# Nanobody designs against a DjlA N-terminal domain protein

The target is the co-chaperone DjlA N-terminal domain-containing protein from Rhodobacterales.

Target sequence: MIRVNILQRNNKDKGGPPLPDLPHALTPEDCLIAVMMTVSLSDGQIRTSELLRIEEIVDHLPVFASYDADRIKQVSQTVFDLMSEEDGLDALFGLVRENLPNHLWETAYAMACDVAAADAVMREGELRLLEEIRYELNIDRLHAAAIERGARARHMTL

Starting nanobody, numbered sequentially along the chain: EVQLVESGGGLVQPGGSLRLSCAASGRTSSTKAMGWYRQAPGKGRELVAGIFSSGSITGYADSVKGRFTISRDNAKNTLYLQMNSLRPEDTAVYYCAFGLELTEIFLDGDADYWGQGTLVTVSS

Co-folded model of the target and the binder:
């Protein structure tokens, strides 16, 4: 696992896209990734398989067709930094509401459900976080139930 | 400027326990994450467990979750790895690592500071 240079030793804030230390610069795609990552961090414990799942989703979904995969690391650093702070989750949802178009809010919920469903047993913290995402992104209760059931159905094993 | 010294490795039977310690000295105030990596013979180095310097979030490799526990003692500036229910597959050199950024421990595996390692052998 080779380190990608997060800061680029010779590439500071020189005219490129802002580095993740300025969270208000999130693209809609960044917001989708950030929501998925909150699920991975929800119990205060991370599994490496969940991080790999997020990369897999980014590789396959049309919403990420032109997304720079190297940016996933920058978004991850931003989410990690926010989650280190006491009110960081609230701040993250504020950024998501500001930067993610409303028509993608159910998409964000669906992706969060897919990450949570990847495990055989859904953790209590993941369930609480899905409830919070539903409230923060104003997801209709019937739509949330349908999305949750669809995610579970896709992750059943034989 | 940060020095890390591991201890607690050794030979243990399957099902046994060991507790690894990592004593840190020097300027540790700027580190955001700490972790334990391991490297089995002929294999790459892998993250076993990591912890945010705040203590708020930990992470574990799937192969050790439920058996290993990472913790720290801020007063002693020491990182611990409690390893229970050890298996022969856990045989490796275990390295303590401290990172200036969280991604260095949890994503990159390219931490700024490394110890010299302590050998854990699980064999009957």
């Amino acid at each position: 696992m080779i380190r990608v240079n997060i800061l680029q030793r010779n590439n500071k804030d020189k005219g490129g896209p802002p580095l993740p230390d300025l969270p208000h610069a999130l693209t809609p795609e960044d917001c989708l990734i950030a929501v998925m990552m909150t699920v991975s961090l929800s119990d205060g414990q991370i599994r490496t398989s969940e991080l790999l799942r997020i990369e897999e989703i980014v590789d396959h979904l049309p919403v990420f067709a032109s997304y720079d995969a190297d940016r996933i690391k920058q978004v991850s650093q931003t989410v990690f930094d926010l989650m280190s702070e006491e009110d960081g989750l609230d701040a993250l949802f504020g950024l998501v509401r500001e930067n993610l178009p409303n028509h993608l809010w159910e998409t964000a919920y669906a992706m969060a459900c897919d990450v949570a469903a990847a495990d055989a047993v859904m953790r209590e913290g993941e369930l609480r976080l899905l409830e919070e995402i539903r409230y923060e992104l104003n997801i209709d209760r019937l739509h949330a139930a349908a999305i949750e059931r669809g995610a579970r159905a896709r992750h059943m094993t034989l | 400027e940060v020095q890390l010294v591991e201890s607690g490795g050794g030979l243990v039977q399957p099902g046994g326990s060991l507790r690894l310690s990592c004593a840190a000295s020097g300027r540790t105030s700027s580190t955001k994450a700490m972790g334990w990596y391991r490297q089995a013979p002929g294999k790459g180095r892998e993250l076993v467990a990591g912890i945010f310097s705040s203590g708020s979030i930990t992470g574990y490799a799937d192969s050790v979750k439920g058996r290993f526990t990472i913790s720290r003692d801020n007063a002693k500036n020491t990182l611990y790895l409690q390893m229970n229910s050890l298996r022969p597959e856990d045989t490796a050199v275990y390295y303590c690592a401290f990172g200036l950024e969280l991604t260095e421990i949890f994503l990159d595996g390219d931490a700024d500071y490394w110890g010299q390692g302590t050998l854990v052998t699980v064999s009957s």

All structures and binding effects here are computed estimates that still await experimental testing.

## The helix face around target F80

The first design changes S53T in CDR2 and L102A in CDR3. Neither old residue has known contacts, since the starting nanobody cannot be placed reliably. With both in place, the binder is predicted to outbind the start and becomes the current lead. A102 rests against target F80, while T53 makes no lasting contact. A small side chain at 102 may let the loop approach the helix, though neither change is tested alone.

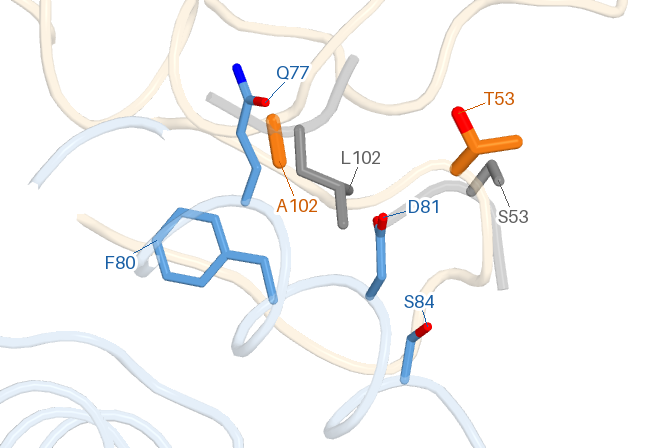
L102A and S53T near target Q77, F80, D81 and S84, with old side chains gray, new ones orange and target residues blue. In every panel, a dashed line is a polar contact in that particular model; the description keeps to bonds found in a majority of the models.

Next come F52L and T103S. Binder F52 touches target F80, while T103 lies against K73, S76, Q77 and F80 and hydrogen-bonds to Q77. The predicted outcome is a steep decline, with no dependable pose. Both changes alter the packing around F80, and either could be responsible.

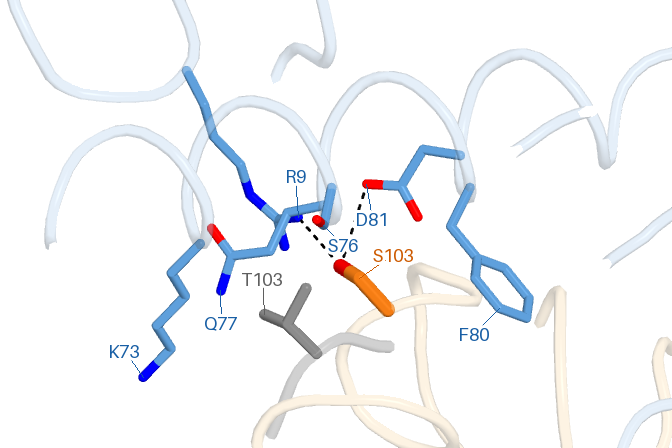
T103S near target K73, S76, Q77 and F80.

Binder S54 grazes target S84, and L107 contacts target L51. S54M with L107T gives a much worse predicted binder that cannot be placed reliably. Threonine is shorter and more polar than leucine, so it may cover L51 poorly.

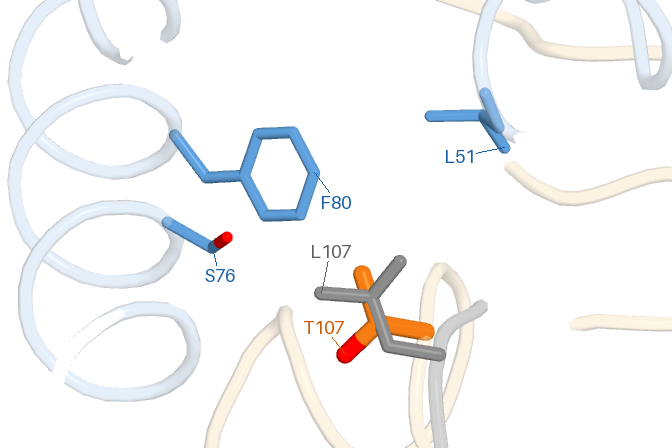
L107T near target L51, S76 and F80.

A102T and D108A alter the binder's contact with target F80 and its salt bridge to target K73. The design is predicted to underperform the current lead, and its pose is uncertain. Crowding by the branched threonine or loss of the charge pair could explain this.

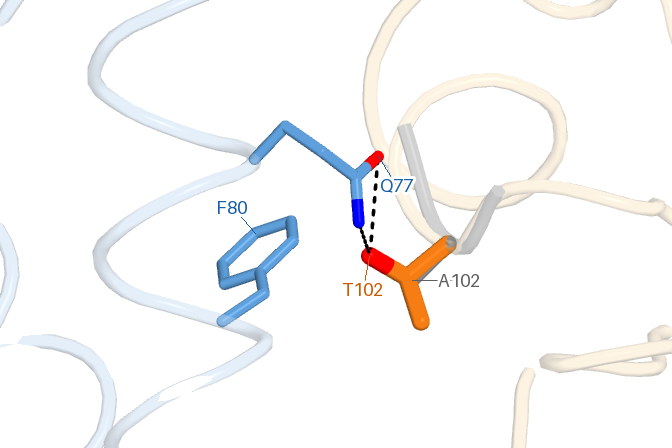
A102T beside target Q77 and F80.

## The K73 to Q77 stretch and the neighboring target loop

The next changes are E101F and T103I. Binder E101 touches target Q77 but sits near the like-charged D81, and T103 spans K73, S76, Q77 and F80. The predicted outcome is an improvement, making this the current lead.

The pose shifts, putting F101 along target K73, Q74 and Q77, and I103 against I72 and K73. Binder E104 replaces D108 as the salt-bridge partner of K73, A102 gains a backbone hydrogen bond to Q77, and K32 meets Q77, though F106 leaves F80. Removing a repulsion and covering the nonpolar stems of lysine and glutamine probably both help.

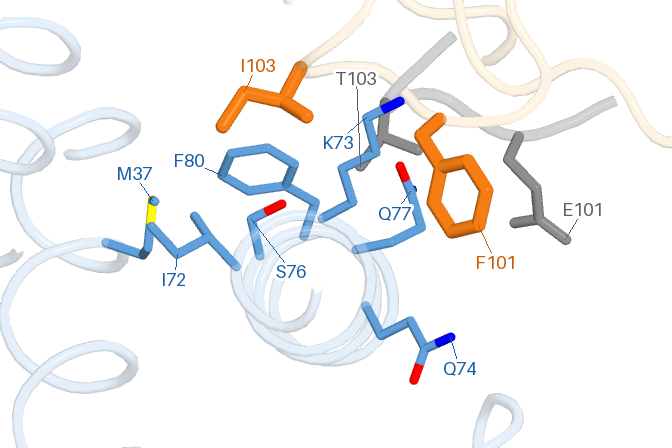
E101F and T103I near target I72, K73, Q74 and Q77.

F52L, G59V, A102G and F106I arrive together. Binder F52 now touches target L41, I46 and F80, G59 skims I46, A102 holds Q77 and F80, and F106 contacts I46 while its backbone bonds to T48. This is a much worse predicted binder, without a settled pose. Three nonpolar contacts shrink at once, so no single cause stands out.

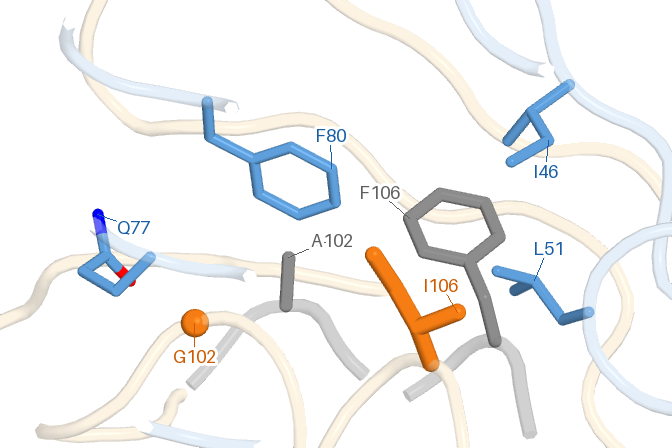
F106I and A102G near target I46, L51, Q77 and F80.

I57L and G59W face the target loop, where binder I57 touches L41, G44, Q45 and I46, and G59 brushes I46. With these in place, predicted binding falls far below the current lead's. W59 reaches I46 and T48, but L57 misses L41. The shifted pose loses backbone hydrogen bonds from binder T58 to target G44 and from F106 to T48. The bulky tryptophan may push the backbones out of register.

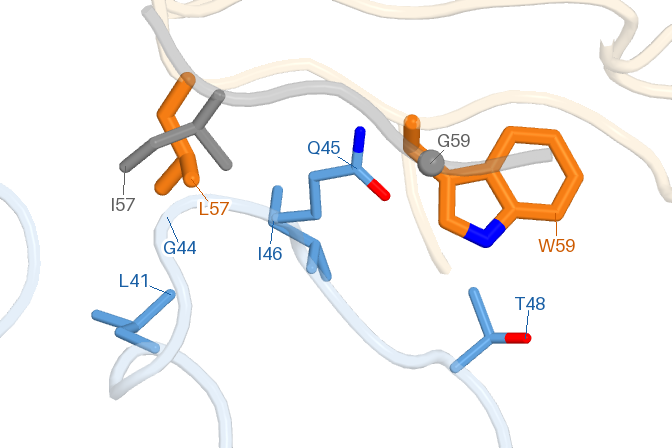
I57L and G59W near target L41, G44, Q45, I46 and T48.

A102L and I103T restore two starting residues, replacing the alanine at target Q77 and F80 and the isoleucine at I72 and K73. The predicted outcome is a large decline. L102 keeps the same partners, T103 bonds to Q77, and the shifted pose adds a salt bridge from binder D62 to target R47. However, F101 leaves K73 and Q74, and K32 leaves Q77, losses that may outweigh the new polar contacts.

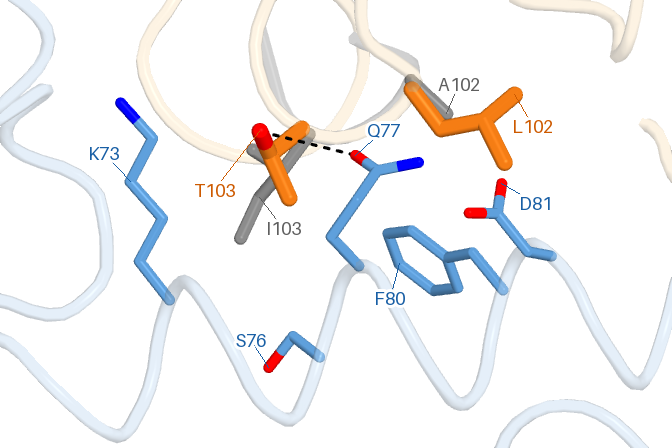
I103T and A102L near target K73, S76, Q77 and F80, with the old binder laid onto the new pose.

Binder F101 covers target K73, Q74 and Q77, while D108 sits near the like-charged E55. F101Q with D108H yields a much worse predicted binder with no reliable placement. Any relief of repulsion apparently fails to offset the lost ring, although histidine may carry its own cost.

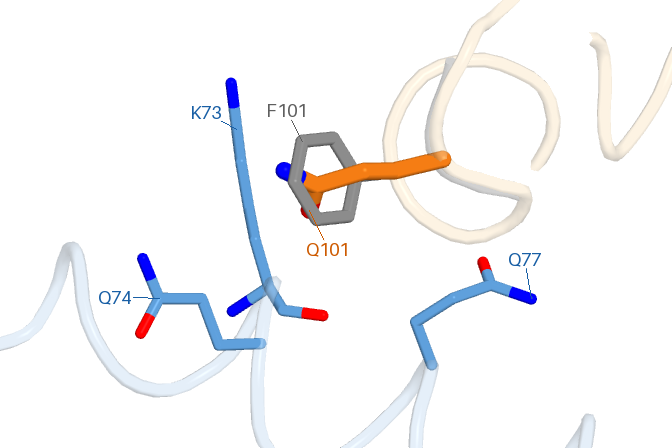
F101Q near target K73, Q74 and Q77, laid onto the earlier pose.

F52L and F101R replace the rings on both the target's L41, I46 and F80 patch and its K73, Q74 and Q77 stretch. The binder is predicted to fall far short of the current lead and finds no clear pose. Arginine would put positive charge beside K73, but its effect cannot be separated from that of F52L.

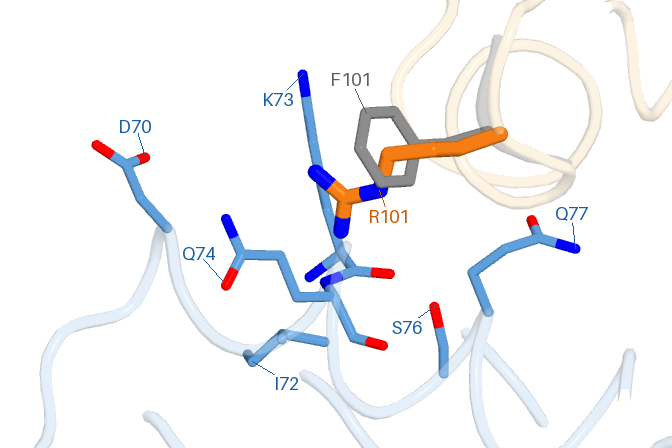
F101R near target K73, Q74 and Q77, laid onto the earlier pose.

## The hydrophobic patches at target L51 and I46

Another design combines F52L, I103T, L107M and D108L. Binder F52 touches target L41, I46 and F80, I103 touches I72 and K73, L107 lies on L51, L52 and E55, and D108 is near E55. The predicted outcome is a sharp decline. In the new pose, binder L52 keeps only F80, T103 moves to S76, Q77 and F80, M107 to S76, and L108 to K73. F101 also leaves K73 and Q74, suggesting that CDR3 slides off its preferred sites.

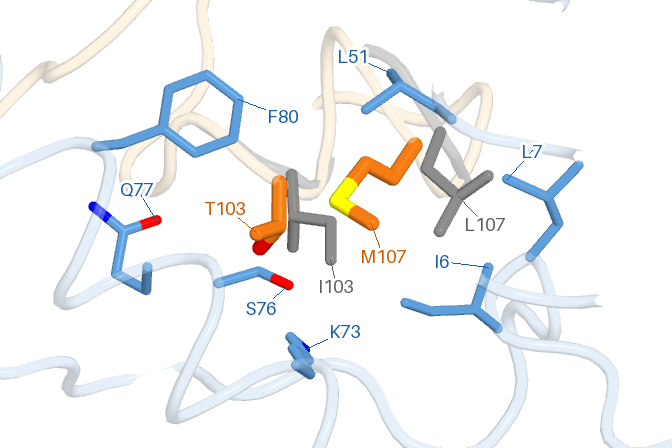
I103T and L107M near target L51, S76, Q77 and F80, with the old binder laid onto the new pose.

Binder F106 engages target I46 and T48, and L107 covers L51, L52 and E55. F106W with L107V makes a far worse predicted binder whose position is unresolved. Both sites stay hydrophobic, so size and shape probably matter here.

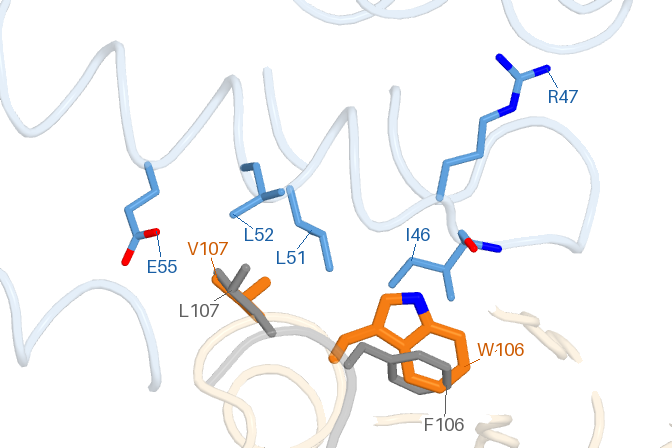
F106W and L107V near target I46, L51, L52 and E55, laid onto the earlier pose.

## CDR2 and the target helix end at S84

F52I and S54N change a binder residue touching target L41, I46 and F80, and one with no stable contact. With them in place, the binder is predicted to outbind the current lead and replaces it. I52 touches only F80, and N54 hydrogen-bonds to the backbone of target S84. The pose shifts to bring binder I57 and F106 onto F80, while F106 loses its bond to T48. Closer enclosure of F80 or the new hydrogen bond may explain the gain. The contacts do not explain why isoleucine at 52 fares differently from leucine.

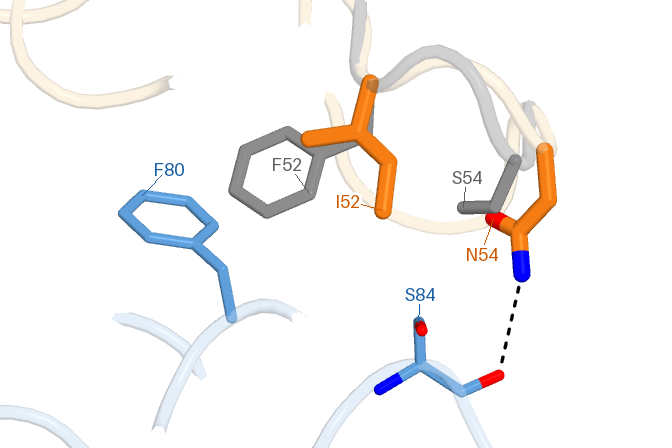
F52I and S54N near target F80 and S84, with the old binder laid onto the new pose.

S30R, S56N, A102L and F106W follow. Binder S30 has no regular partner, S56 skims target G44 and S84, A102 meets Q77 and F80, and F106 lies on I46 and F80. The predicted outcome is a large decline. R30 and N56 contribute little contact, L102 adds S76, and W106 trades F80 for L51 and hydrogen bonds to I46 and T48. The larger side chains may displace the binder, since K32 loses a salt bridge to target D81, I57 leaves L41 and F101 leaves Q77.

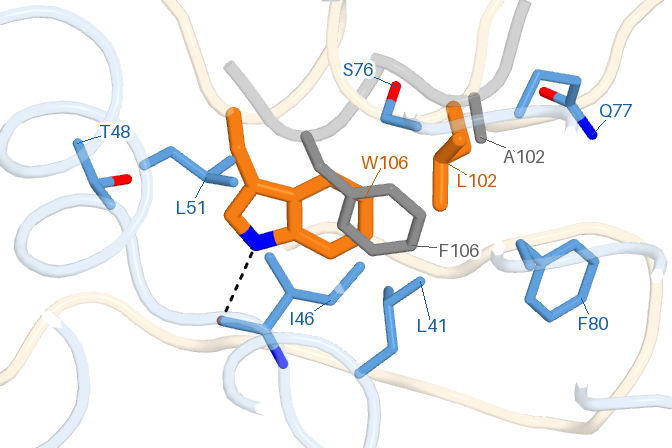
F106W and A102L near target I46, T48, L51, Q77 and F80.

The next design carries S29D, I57M, L100P and D108G. Binder S29 has no lasting contact, I57 touches target L41, G44, I46 and F80, L100 grazes Q77, and D108 is near E55. The result is a better predicted binder, which becomes the current lead.

M57 keeps the isoleucine's partners and extends to M83 and S84, while G108 removes the charge near E55. D29 and P100 add no contacts, though proline may stiffen CDR3. Binder I103 gains S76 and E104 lies against K73, but F101 leaves Q77 and K65 nears the like-charged target R47. Methionine's reach and the reduced repulsion are plausible contributors, neither tested alone.

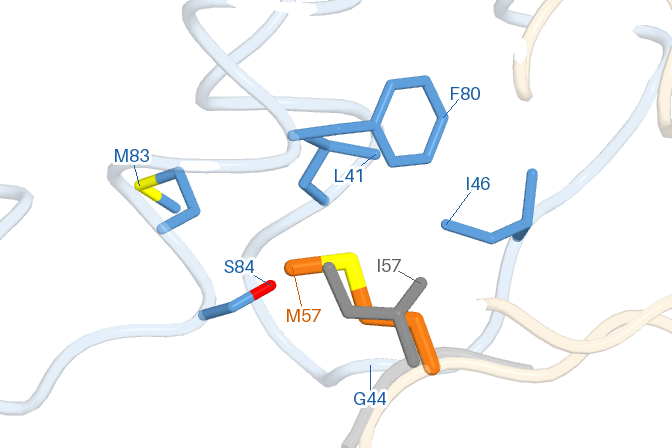
I57M near target L41, G44, I46, F80, M83 and S84.

## CDR3 along target K73 and S76

I103V and E104P alter binder residues that touch target K73 and S76 and, through E104, form a salt bridge with K73. Predicted binding drops far below the current lead's, leaving no dependable pose. Valine offers less surface, while proline removes the charge and may distort the loop.

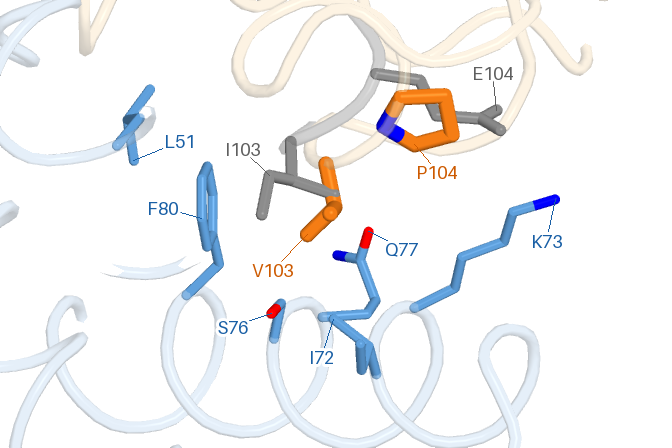
I103V and E104P near target I72, K73, S76 and Q77.

I103L and F106Y replace the binder's isoleucine at target K73 and S76 and its phenylalanine at I46, T48 and F80. The predicted outcome is a steep decline, with an uncertain pose. Altered branching or a hydroxyl in a nonpolar patch could each upset a close fit.

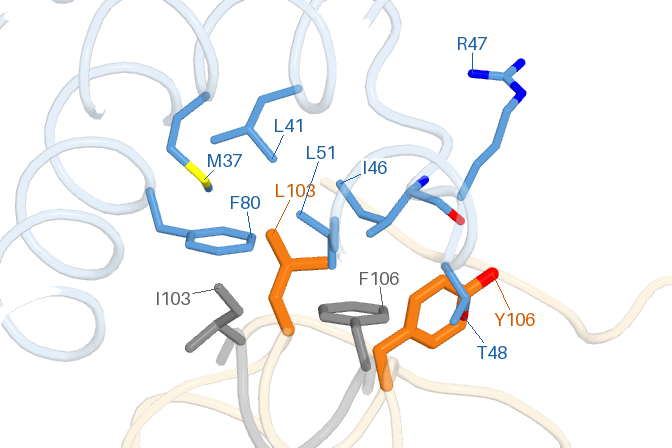
I103L and F106Y, with target L41, I46, T48, L51 and F80 shown, laid onto the earlier pose.

## What the predictions favor

The best design carries S53T, L102A, E101F, T103I, F52I, S54N, S29D, I57M, L100P and D108G. It is predicted to bind far better than the start, with a confidently modelled interface.

Final sequence: EVQLVESGGGLVQPGGSLRLSCAASGRTDSTKAMGWYRQAPGKGRELVAGIITNGSMTGYADSVKGRFTISRDNAKNTLYLQMNSLRPEDTAVYYCAFGPFAIEIFLGGDADYWGQGTLVTVSS

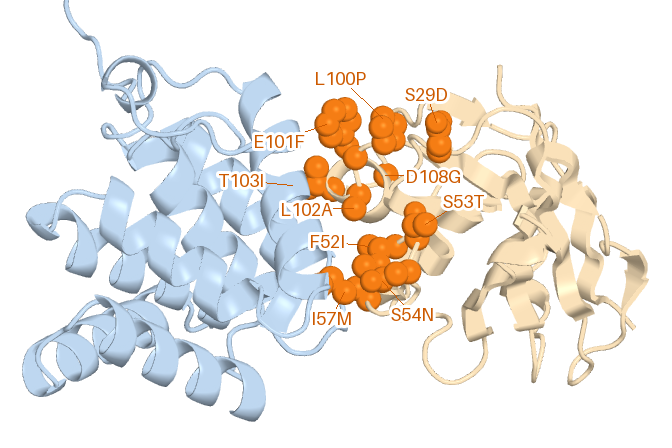
The final complex, with the target pale blue, the binder pale orange and side chains that differ from the start as orange spheres.

The predictions favor enclosing target F80 with nonpolar binder residues: isoleucine at 52, a long, flexible methionine at 57, a small alanine at 102 and phenylalanine at 106. M57 and F106 also cover target I46, while L107 covers L51 and L52. Along target K73 to S76, the preferred residues are an aromatic F101, a branched I103 and an acidic E104 paired with K73. Binder K32 pairs with target D81. Backbone hydrogen bonds complete the interface, from binder T58 to target G44 and I46, A102 to Q77, and F106 to T48.

The predictions argue against acidic residues near target D81 or E55, polar residues at binder 101, leucine at 52, bulk at 59 or 102, and even conservative departures from I103, F106 and L107. Every design combines several changes, so each of these single-position preferences remains an inference.